The target is a PRC-barrel domain-containing protein from Haladaptatus, or possibly one domain of it.

Target sequence: MATTDNGSAITTAMATTQITDDDEGKKVVDQTGDEVGIVEEVRHGTAHINPSPGITDKVKSKLGWGDTGEDTYPLQEEMVDSITDDEVRLSQ

Starting minibinder: SYEWYIRFLGRYLRRLLRRRGYISYDELIRRAQKVIRRLAKRAIPNISEEDLEEFLDEIEEEFKKYSEDDREALIDALVELFREFIEEYLANN

Structure prediction before any mutation:
């Protein structure tokens, strides 16, 4: 599906790993395949990730998910390696 | 634990049902079923597809019991239905 054609000129640089609200509820996995969170909400192409309660502080720190009192963290598009029916895989 | 998925469902449904009137009722049901399917498979990795499809039909029927004005009641009903499904499935399998 050519959904990137409808978004805007930004699809030129960002078309390879675009998250949509259709991806809400997908698990988010790190480079090794370990679950680190869930796609909580997607607005305007930006995913907000709810970290899994079982991840360590080391993993959260590596992903830039420090405890700032926030429940979710925006996902930088550069961090997304691939999106499948089952998961969003991070490059890290 | 499956409780985290149940809480996610509540938050997701609240966001979804705010869009009532902007997208069709059938689309609301399909979006809810898609997310519920994802969460159920995470809570019960080896769930039978037949059992899951029967549950999703039950979700659709629950949607039909509520009018547009009963949004919070619908959310509560769907979350409780999901919880009961997960707990009964795990207890019997």
């Amino acid at each position: 599906m050519a959904t990137t054609d409808n978004g805007s000129a930004i699809t030129t640089a960002m078309a390879t790993t675009q998250i949509t609200d259709d991806d809400e509820g997908k698990k988010v996995v790190d480079q090794t395949g370990d679950e680190v969170g869930i796609v909580e909400e997607v607005r305007h192409g930006t995913a907000h990730i709810n970290p899994s309660p079982g991840i360590t502080d080391k993993v959260k720190s590596k992903l830039g998910w420090g405890d700032t009192g926030e429940d979710t963290y925006p996902l930088q598009e550069e961090m997304v390696d691939s999106i499948t029916d089952d998961e969003v895989r991070l490059s890290q | 634990s499956y409780e985290w998925y149940i809480r996610f469902l509540g938050r997701y449904l609240r966001r979804l049902l705010r869009r009532r009137g902007y997208i069709s009722y059938d689309e609301l049901i399909r979006r809810a079923q898609k997310v519920i399917r994802r969460l159920a498979k995470r809570a019960i990795p080896n769930i039978s597809e037949e059992d899951l499809e029967e549950f999703l039909d039950e979700i659709e029927e629950e949607f039909k019991k509520y009018s547009e004005d009963d949004r919070e009641a619908l959310i509560d009903a769907l979350v409780e239905l999901f919880r009961e499904f997960i707990e009964e499935y795990l207890a019997n399998n």

All structures and changes in binding described here are computed, and none has been checked by experiment.

## Candidate 1: R42K

R42K, in the binder's second helix, is predicted to impair binding severely. Like the arginine, the lysine lies against target K27 and forms a salt bridge with target E35, so the local contacts do not explain the drop. The losses are elsewhere: binder W4 slips off target P51 and S52, and binder K34 stops packing against target D22.

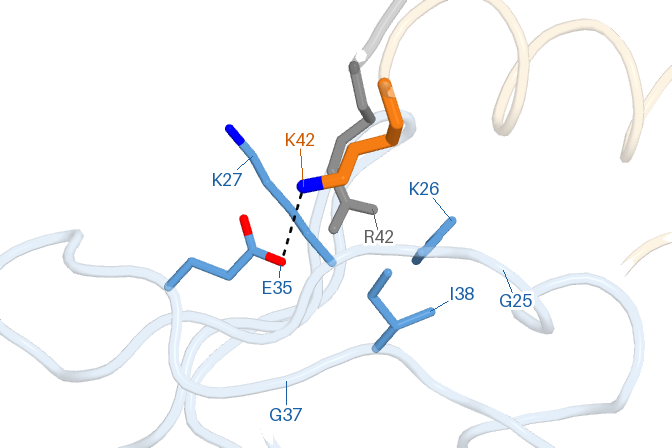
R42K beside target K27 and E35, with the old side chain in gray, the new one in orange and target residues in blue. Each close-up shows one of several predicted models, with close polar atoms joined by dashes; some don't hold up in repeat predictions, and the text doesn't count them.

## Candidate 2: F8M+R42W

F8M+R42W is predicted to be tolerated, with no real gain, so the starting design remains the current lead. In helix 1, methionine keeps the phenylalanine's contacts with target I38 and E40 and trades G25 for N50. Tryptophan gives up the salt bridge to target E35, but hydrogen-bonds to the G25 backbone and lies against K27, I38 and D86. These gains may offset the lost charge pair.

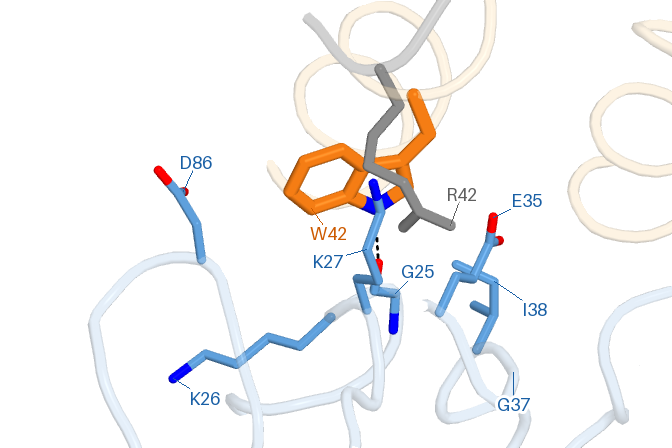
R42W among target G25, K27, E35, I38 and D86.

## Candidate 3: R31Y+R38P

R31Y+R38P, both in helix 2, is predicted to be very damaging. In the current lead, R31 pairs with target D21, while R38 donates hydrogen bonds to the target backbone at D22 and E24. The variant cannot be placed reliably on the target, so its contacts are unknown. Tyrosine lacks the charge, however, and proline can offer no such hydrogen bonds and may distort the helix.

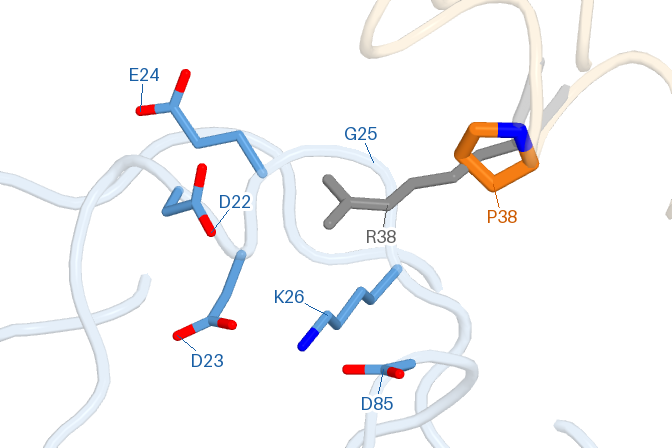
R38P near target D22, E24, G25 and K26, with the variant laid onto the earlier design's pose.

## Candidate 4: W4Y+K34R

W4Y+K34R is predicted to improve binding and becomes the current lead. Near the start of helix 1, tyrosine covers most of the tryptophan's patch, target I38 and N50 through P53, and adds hydrogen bonds to the N50 and P51 backbone. R34 retains the lysine's packing and salt bridge with target D22. Binder Y5 also reaches target I38, and binder R15 gains a salt bridge to target E41. A ring that both packs and bonds to backbone plausibly suits this patch, but the mutations' effects cannot be separated.

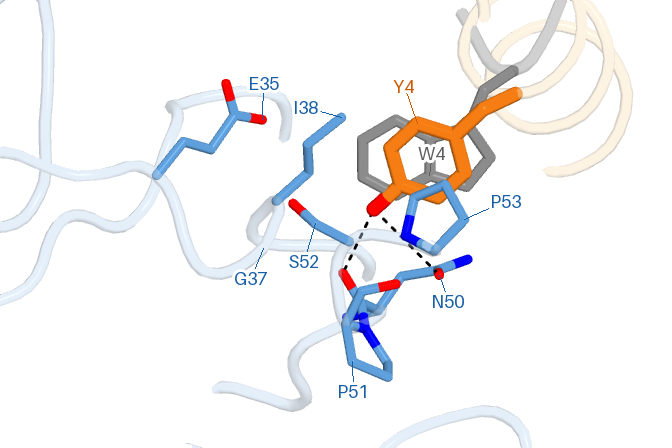
W4Y against target I38, N50, P51, S52 and P53.

## Candidate 5: Y4S+R11H

With Y4S+R11H, the prediction is impaired binding. Serine reaches only target P53, losing the rest of the tyrosine's patch and its backbone hydrogen bonds. Farther along helix 1, R11 forms salt bridges with target E40 and D71, whereas the shorter, mostly neutral histidine only grazes E40 and N50. Either loss could outweigh the hydrogen bonds gained elsewhere.

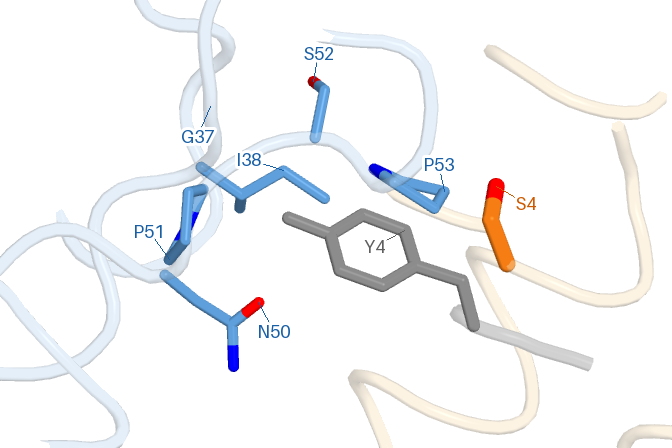
Y4S beside target I38 and N50 through P53.

## Candidate 6: Y4W+R38N

Y4W+R38N is predicted to be highly damaging. The restored tryptophan touches target I38 and N50, but misses P51 through P53 and the tyrosine's hydrogen bonds. Asparagine rests against target G25 without the arginine's bonds to the D22 and E24 backbone, probably because it is too short. Both helices thus lose contacts at once.

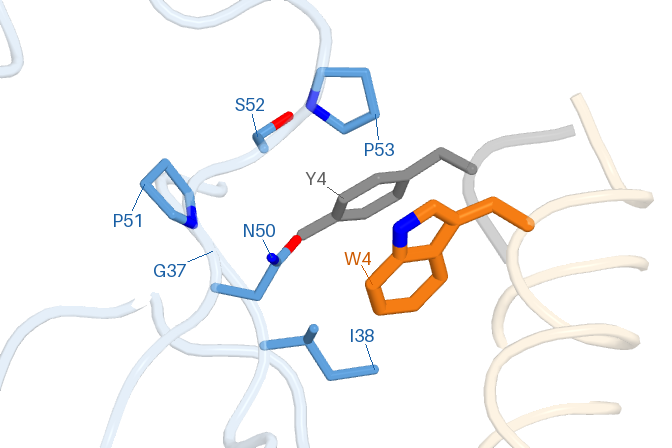
Y4W near target I38, N50 and P53.

## Candidate 7: Y12Q

The single mutation Y12Q is predicted to impair binding greatly. This helix 1 tyrosine lies against target E24; glutamine instead hydrogen-bonds to the target E40 backbone, and binder F8 loses touch with target N50. The broad ring apparently supplies something that a flexible amide cannot replace, even with a new hydrogen bond.

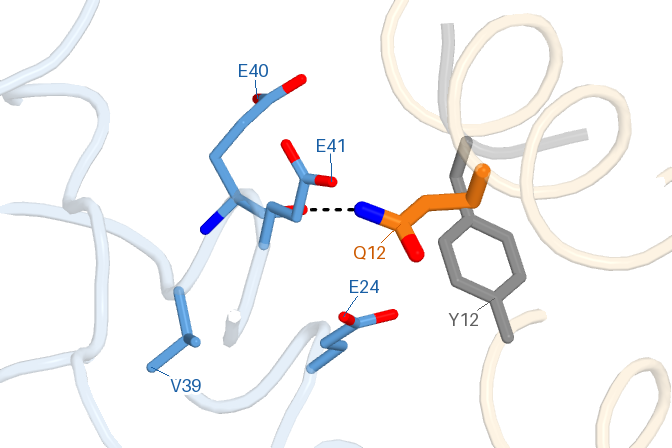
Y12Q with target E24, V39, E40 and E41.

## Candidate 8: R38N

On its own, R38N is predicted to be severely damaging. Asparagine merely brushes target G25 and K26, the backbone bonds to D22 and E24 vanish, and binder Y4 loses its packing on target P51. Arginine's reach and hydrogen-bond donors seem worth the nearby positive charge of target K26. This mutation could account for candidate 6 without any harm from the tryptophan.

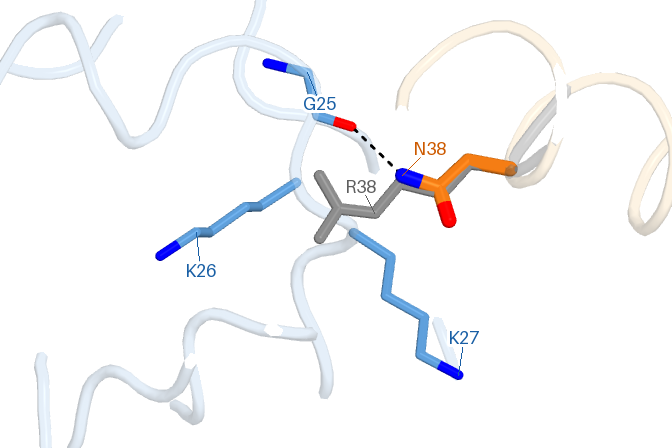
R38N near target G25, K26 and K27, with the old binder laid onto the new pose.

## Candidate 9: R34Y+R38L

R34Y+R38L is predicted to be tolerated, leaving binding about level, and is not carried forward. The arginines' salt bridge and backbone bonds around target D22 and E24 disappear, and the binder shifts. Y34 makes only glancing contact with target K26 and D86, as does L38 with target G25. These sparse contacts do not explain the result, and the shift makes it a poor guide to the original pose.

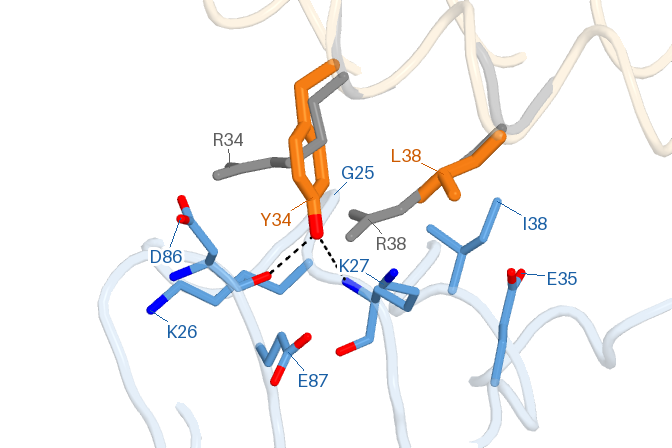
R34Y and R38L near target G25, K26 and D86, with the old binder laid onto the new pose.

## Candidate 10: F8I

F8I is predicted to be advantageous and joins W4Y and K34R in the current lead. Phenylalanine spreads across target G25, I38, V39, E40 and N50, while isoleucine touches only I38 and N50. Binder Y4 meanwhile gains a hydrogen bond to the target I38 backbone. A compact hydrophobic residue may let helix 1 seat better, despite covering less of the target itself.

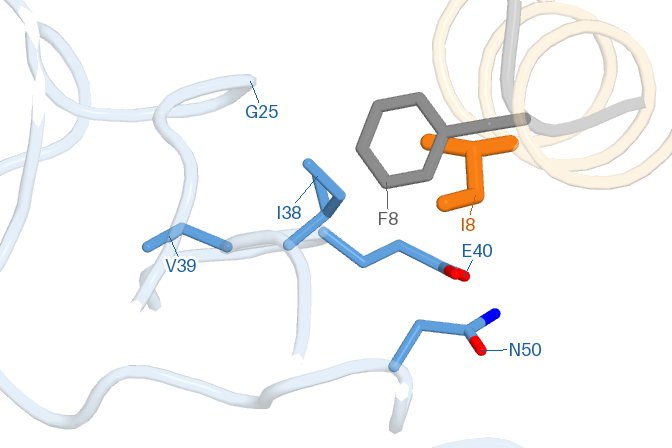
F8I among target G25, I38, V39, E40 and N50.

## Candidate 11: Y4Q+L39H

Y4Q+L39H is predicted to impair binding sharply. No trustworthy pose emerges, so only the old contacts can guide us. Glutamine removes the ring covering target I38 and N50 through P53, while histidine puts a polar group where helix 2's L39 lightly meets target G25 and I38. Either might disturb the packing around that isoleucine.

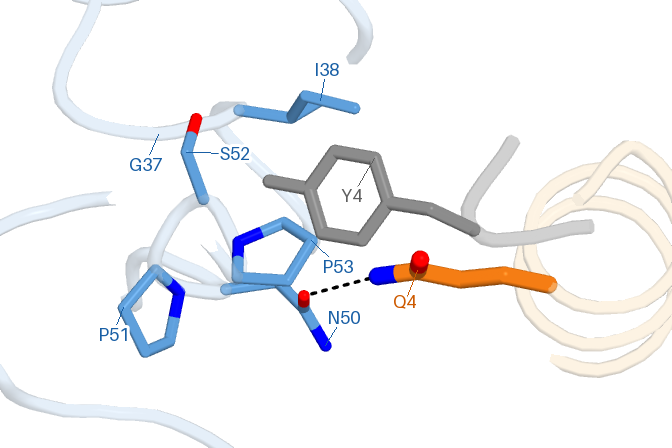
Y4Q with target I38 and N50 through P53.

## Candidate 12: Y4H+R38H

The pair Y4H+R38H is predicted to be very damaging. H4 keeps only target P53 and loses the backbone bonds to I38 and N50. H38 still lies against target G25 and K26, but no longer bonds to the D22 and E24 backbone. Histidine can form hydrogen bonds, yet it seems to lack the reach at either site.

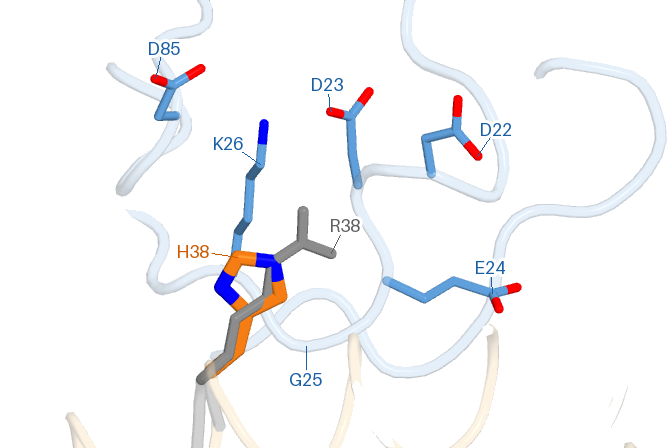
R38H beside target D22, E24, G25 and K26.

## Candidate 13: R15A+V35R

For R15A+V35R, binding is predicted to be greatly impaired. The variant has no dependable placement on the target. Alanine cannot reproduce R15's salt bridges to target E40 and E41 or its bond to the E40 backbone. In helix 2, V35 just skims target E24; an arginine there has a complementary charge but may be too bulky.

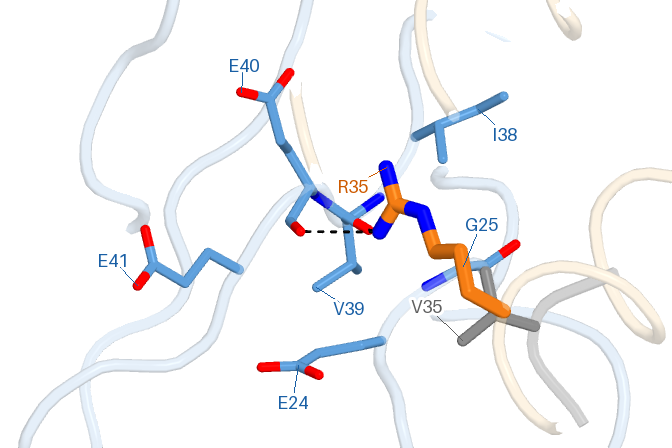
V35R near target E24, G25, I38 and E40.

## Candidate 14: R11Y+R38H

R11Y+R38H is predicted to impair binding. Y11 rests against target E40 but cannot keep the salt bridge, and H38 again touches target G25 and K26 without the backbone bonds. Both sites are reduced to plain packing, which a new hydrogen bond from binder Y5 to target E35 apparently does not make up for.

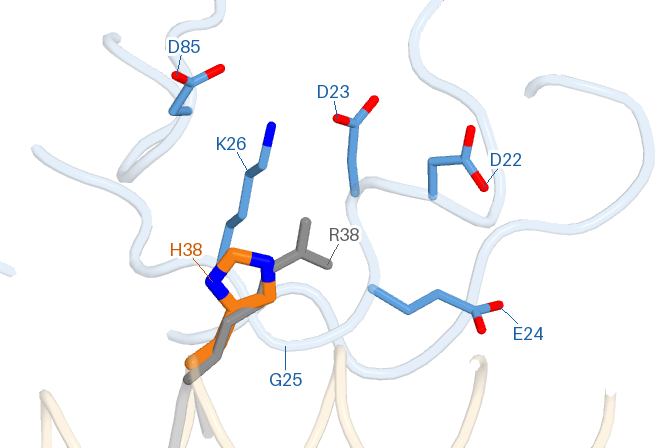
R38H alongside target D22 through K26.

## Candidate 15: R38N

R38N, now in the F8I background, is again predicted to be severely damaging. This time asparagine keeps contact with target G25 and K26 and bonds to the E24 backbone, but still misses D22. Gains at binder Y4, Y12 and L39 do not rescue it. Arginine's span, or its charge beside this acidic stretch, is probably what is missing.

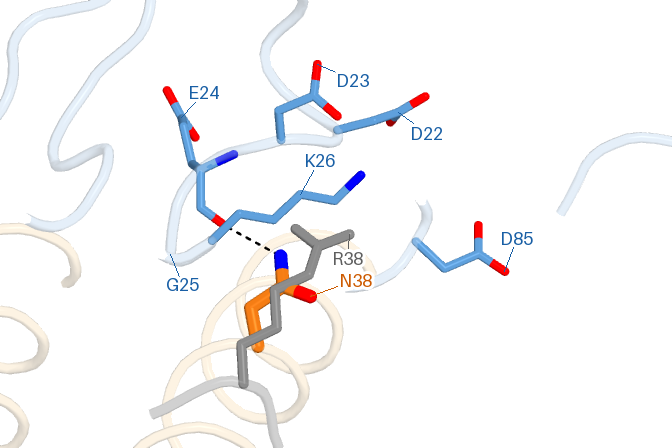
R38N with target D22, E24, G25 and K26.

## Candidate 16: Y4V+R15Q

Together, Y4V+R15Q are predicted to impair binding heavily. The binder shifts, leaving V4 in faint contact with target E40 and N50, while Q15 meets target D21 instead of E40 and E41. Binder R11 picks up a salt bridge to target E41, but binder R34 loses target D22. Changing both helix 1 anchors may leave the binder unable to hold its register.

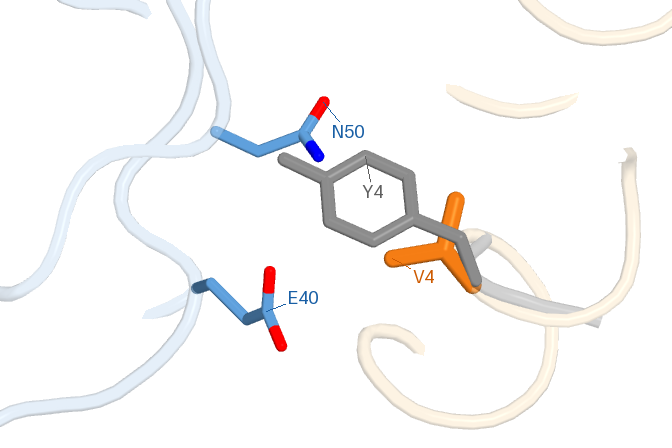
Y4V near target E40 and N50, with the old binder laid onto the new pose.

## Candidate 17: R15H+R42Q

R15H+R42Q is predicted to improve binding, and both mutations enter the current lead. Histidine replaces the salt bridges to target E40 and E41 with hydrogen bonds and packs against both. Glutamine gives up target E35, but bonds to the G25 backbone, touches K27 and I38, and removes a positive charge from beside K27. Binder Y12 also gains a hydrogen bond to target E24, and binder L39 settles against target I38.

Relief of repulsion would fit position 42's history, since lysine keeps the charge and the tolerated tryptophan variant does not. It would not explain why lysine fares so much worse than arginine, and neither mutation here is tested alone.

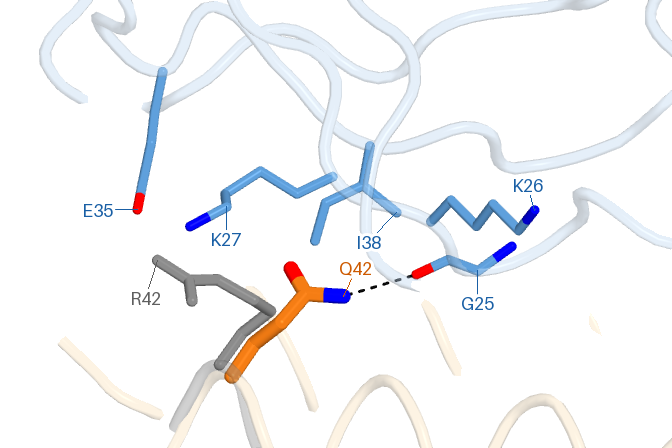
R42Q among target G25, K27, E35 and I38.

## Candidate 18: V35I+R38M

V35I+R38M is predicted to be damaging. Isoleucine contacts target G25 where valine meets E24. Methionine preserves the packing against target G25 and K26 but has no side-chain donor for the D22 and E24 backbone. Binder R34 takes over those bonds and loses its salt bridge to target D22, which suggests that one arginine does not fill both roles here.

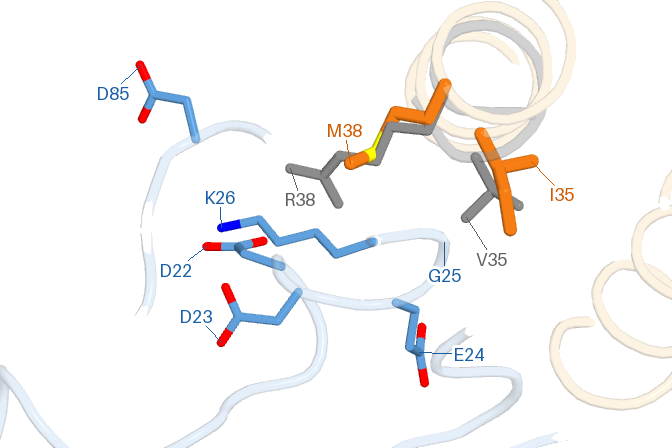
V35I and R38M beside target D22, E24, G25 and K26.

## Candidate 19: R19K+R38P

R19K+R38P is predicted to impair binding drastically. In helix 1, R19 forms salt bridges with target E24 and E41 and bonds to the V42 backbone; lysine loses these and sits near the like charge of target R43. Proline retains only target G25, and binder H15 lets go of target E40. The proline may be the main cause, but keeping the charge at position 19 does not preserve its contacts in this variant.

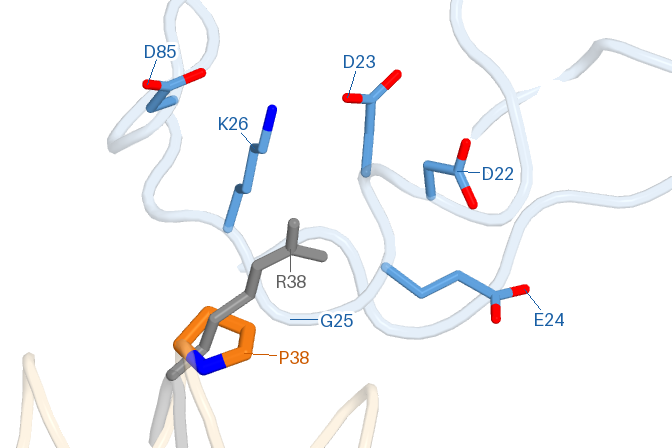
R38P near target D22, E24 and G25.

## The resulting design

The best design is candidate 17, carrying W4Y+F8I+R15H+K34R+R42Q. It is predicted to bind far better than the starting design, and its interface is modelled with confidence.

Final sequence: SYEYYIRILGRYLRHLLRRRGYISYDELIRRAQRVIRRLAKQAIPNISEEDLEEFLDEIEEEFKKYSEDDREALIDALVELFREFIEEYLANN

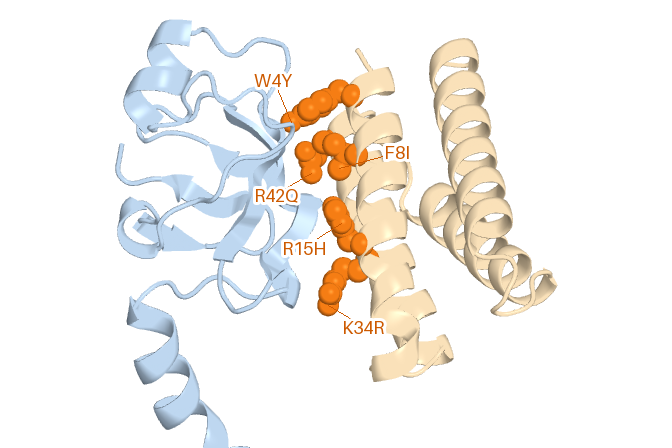
The whole final complex, with the target in pale blue, the binder in pale orange and side chains that differ from the start as orange spheres.

## What this target wants

The predictions favor a small hydrophobic cluster around target I38, supplied by binder Y4, Y5, I8 and L39. Tyrosine appears to suit position 4, where it covers target P51 through P53 and bonds to the N50 backbone, and isoleucine is preferred to phenylalanine at position 8. Farther along helix 1, the favored residues meet acidic side chains: R11 pairs with target E40 and D71, Y12 lays its ring against target E24, H15 hydrogen-bonds to target E40 and E41, and R19 bridges target E24 and E41.

On helix 2, the predictions favor arginines at 31 and 34 for target D21 and D22, and especially at 38 for the target backbone at D22 and E24. At position 42, beside target K27, they lean toward a neutral hydrogen-bond donor. Single mutations support the choices of I8, Y12 and R38; the other preferences rest on paired mutations or contacts alone.

The predictions argue against small or polar replacements for Y4, glutamine at 12, lysine at 42, removing the charge at 11 and proline within helix 2. They also discourage replacing R38, whose loss is tolerated only once, alongside R34Y and in a shifted pose. Acidic as this surface is, positive charge alone does not seem sufficient: the favored side chains have the length and shape to pack against it and reach its exposed backbone.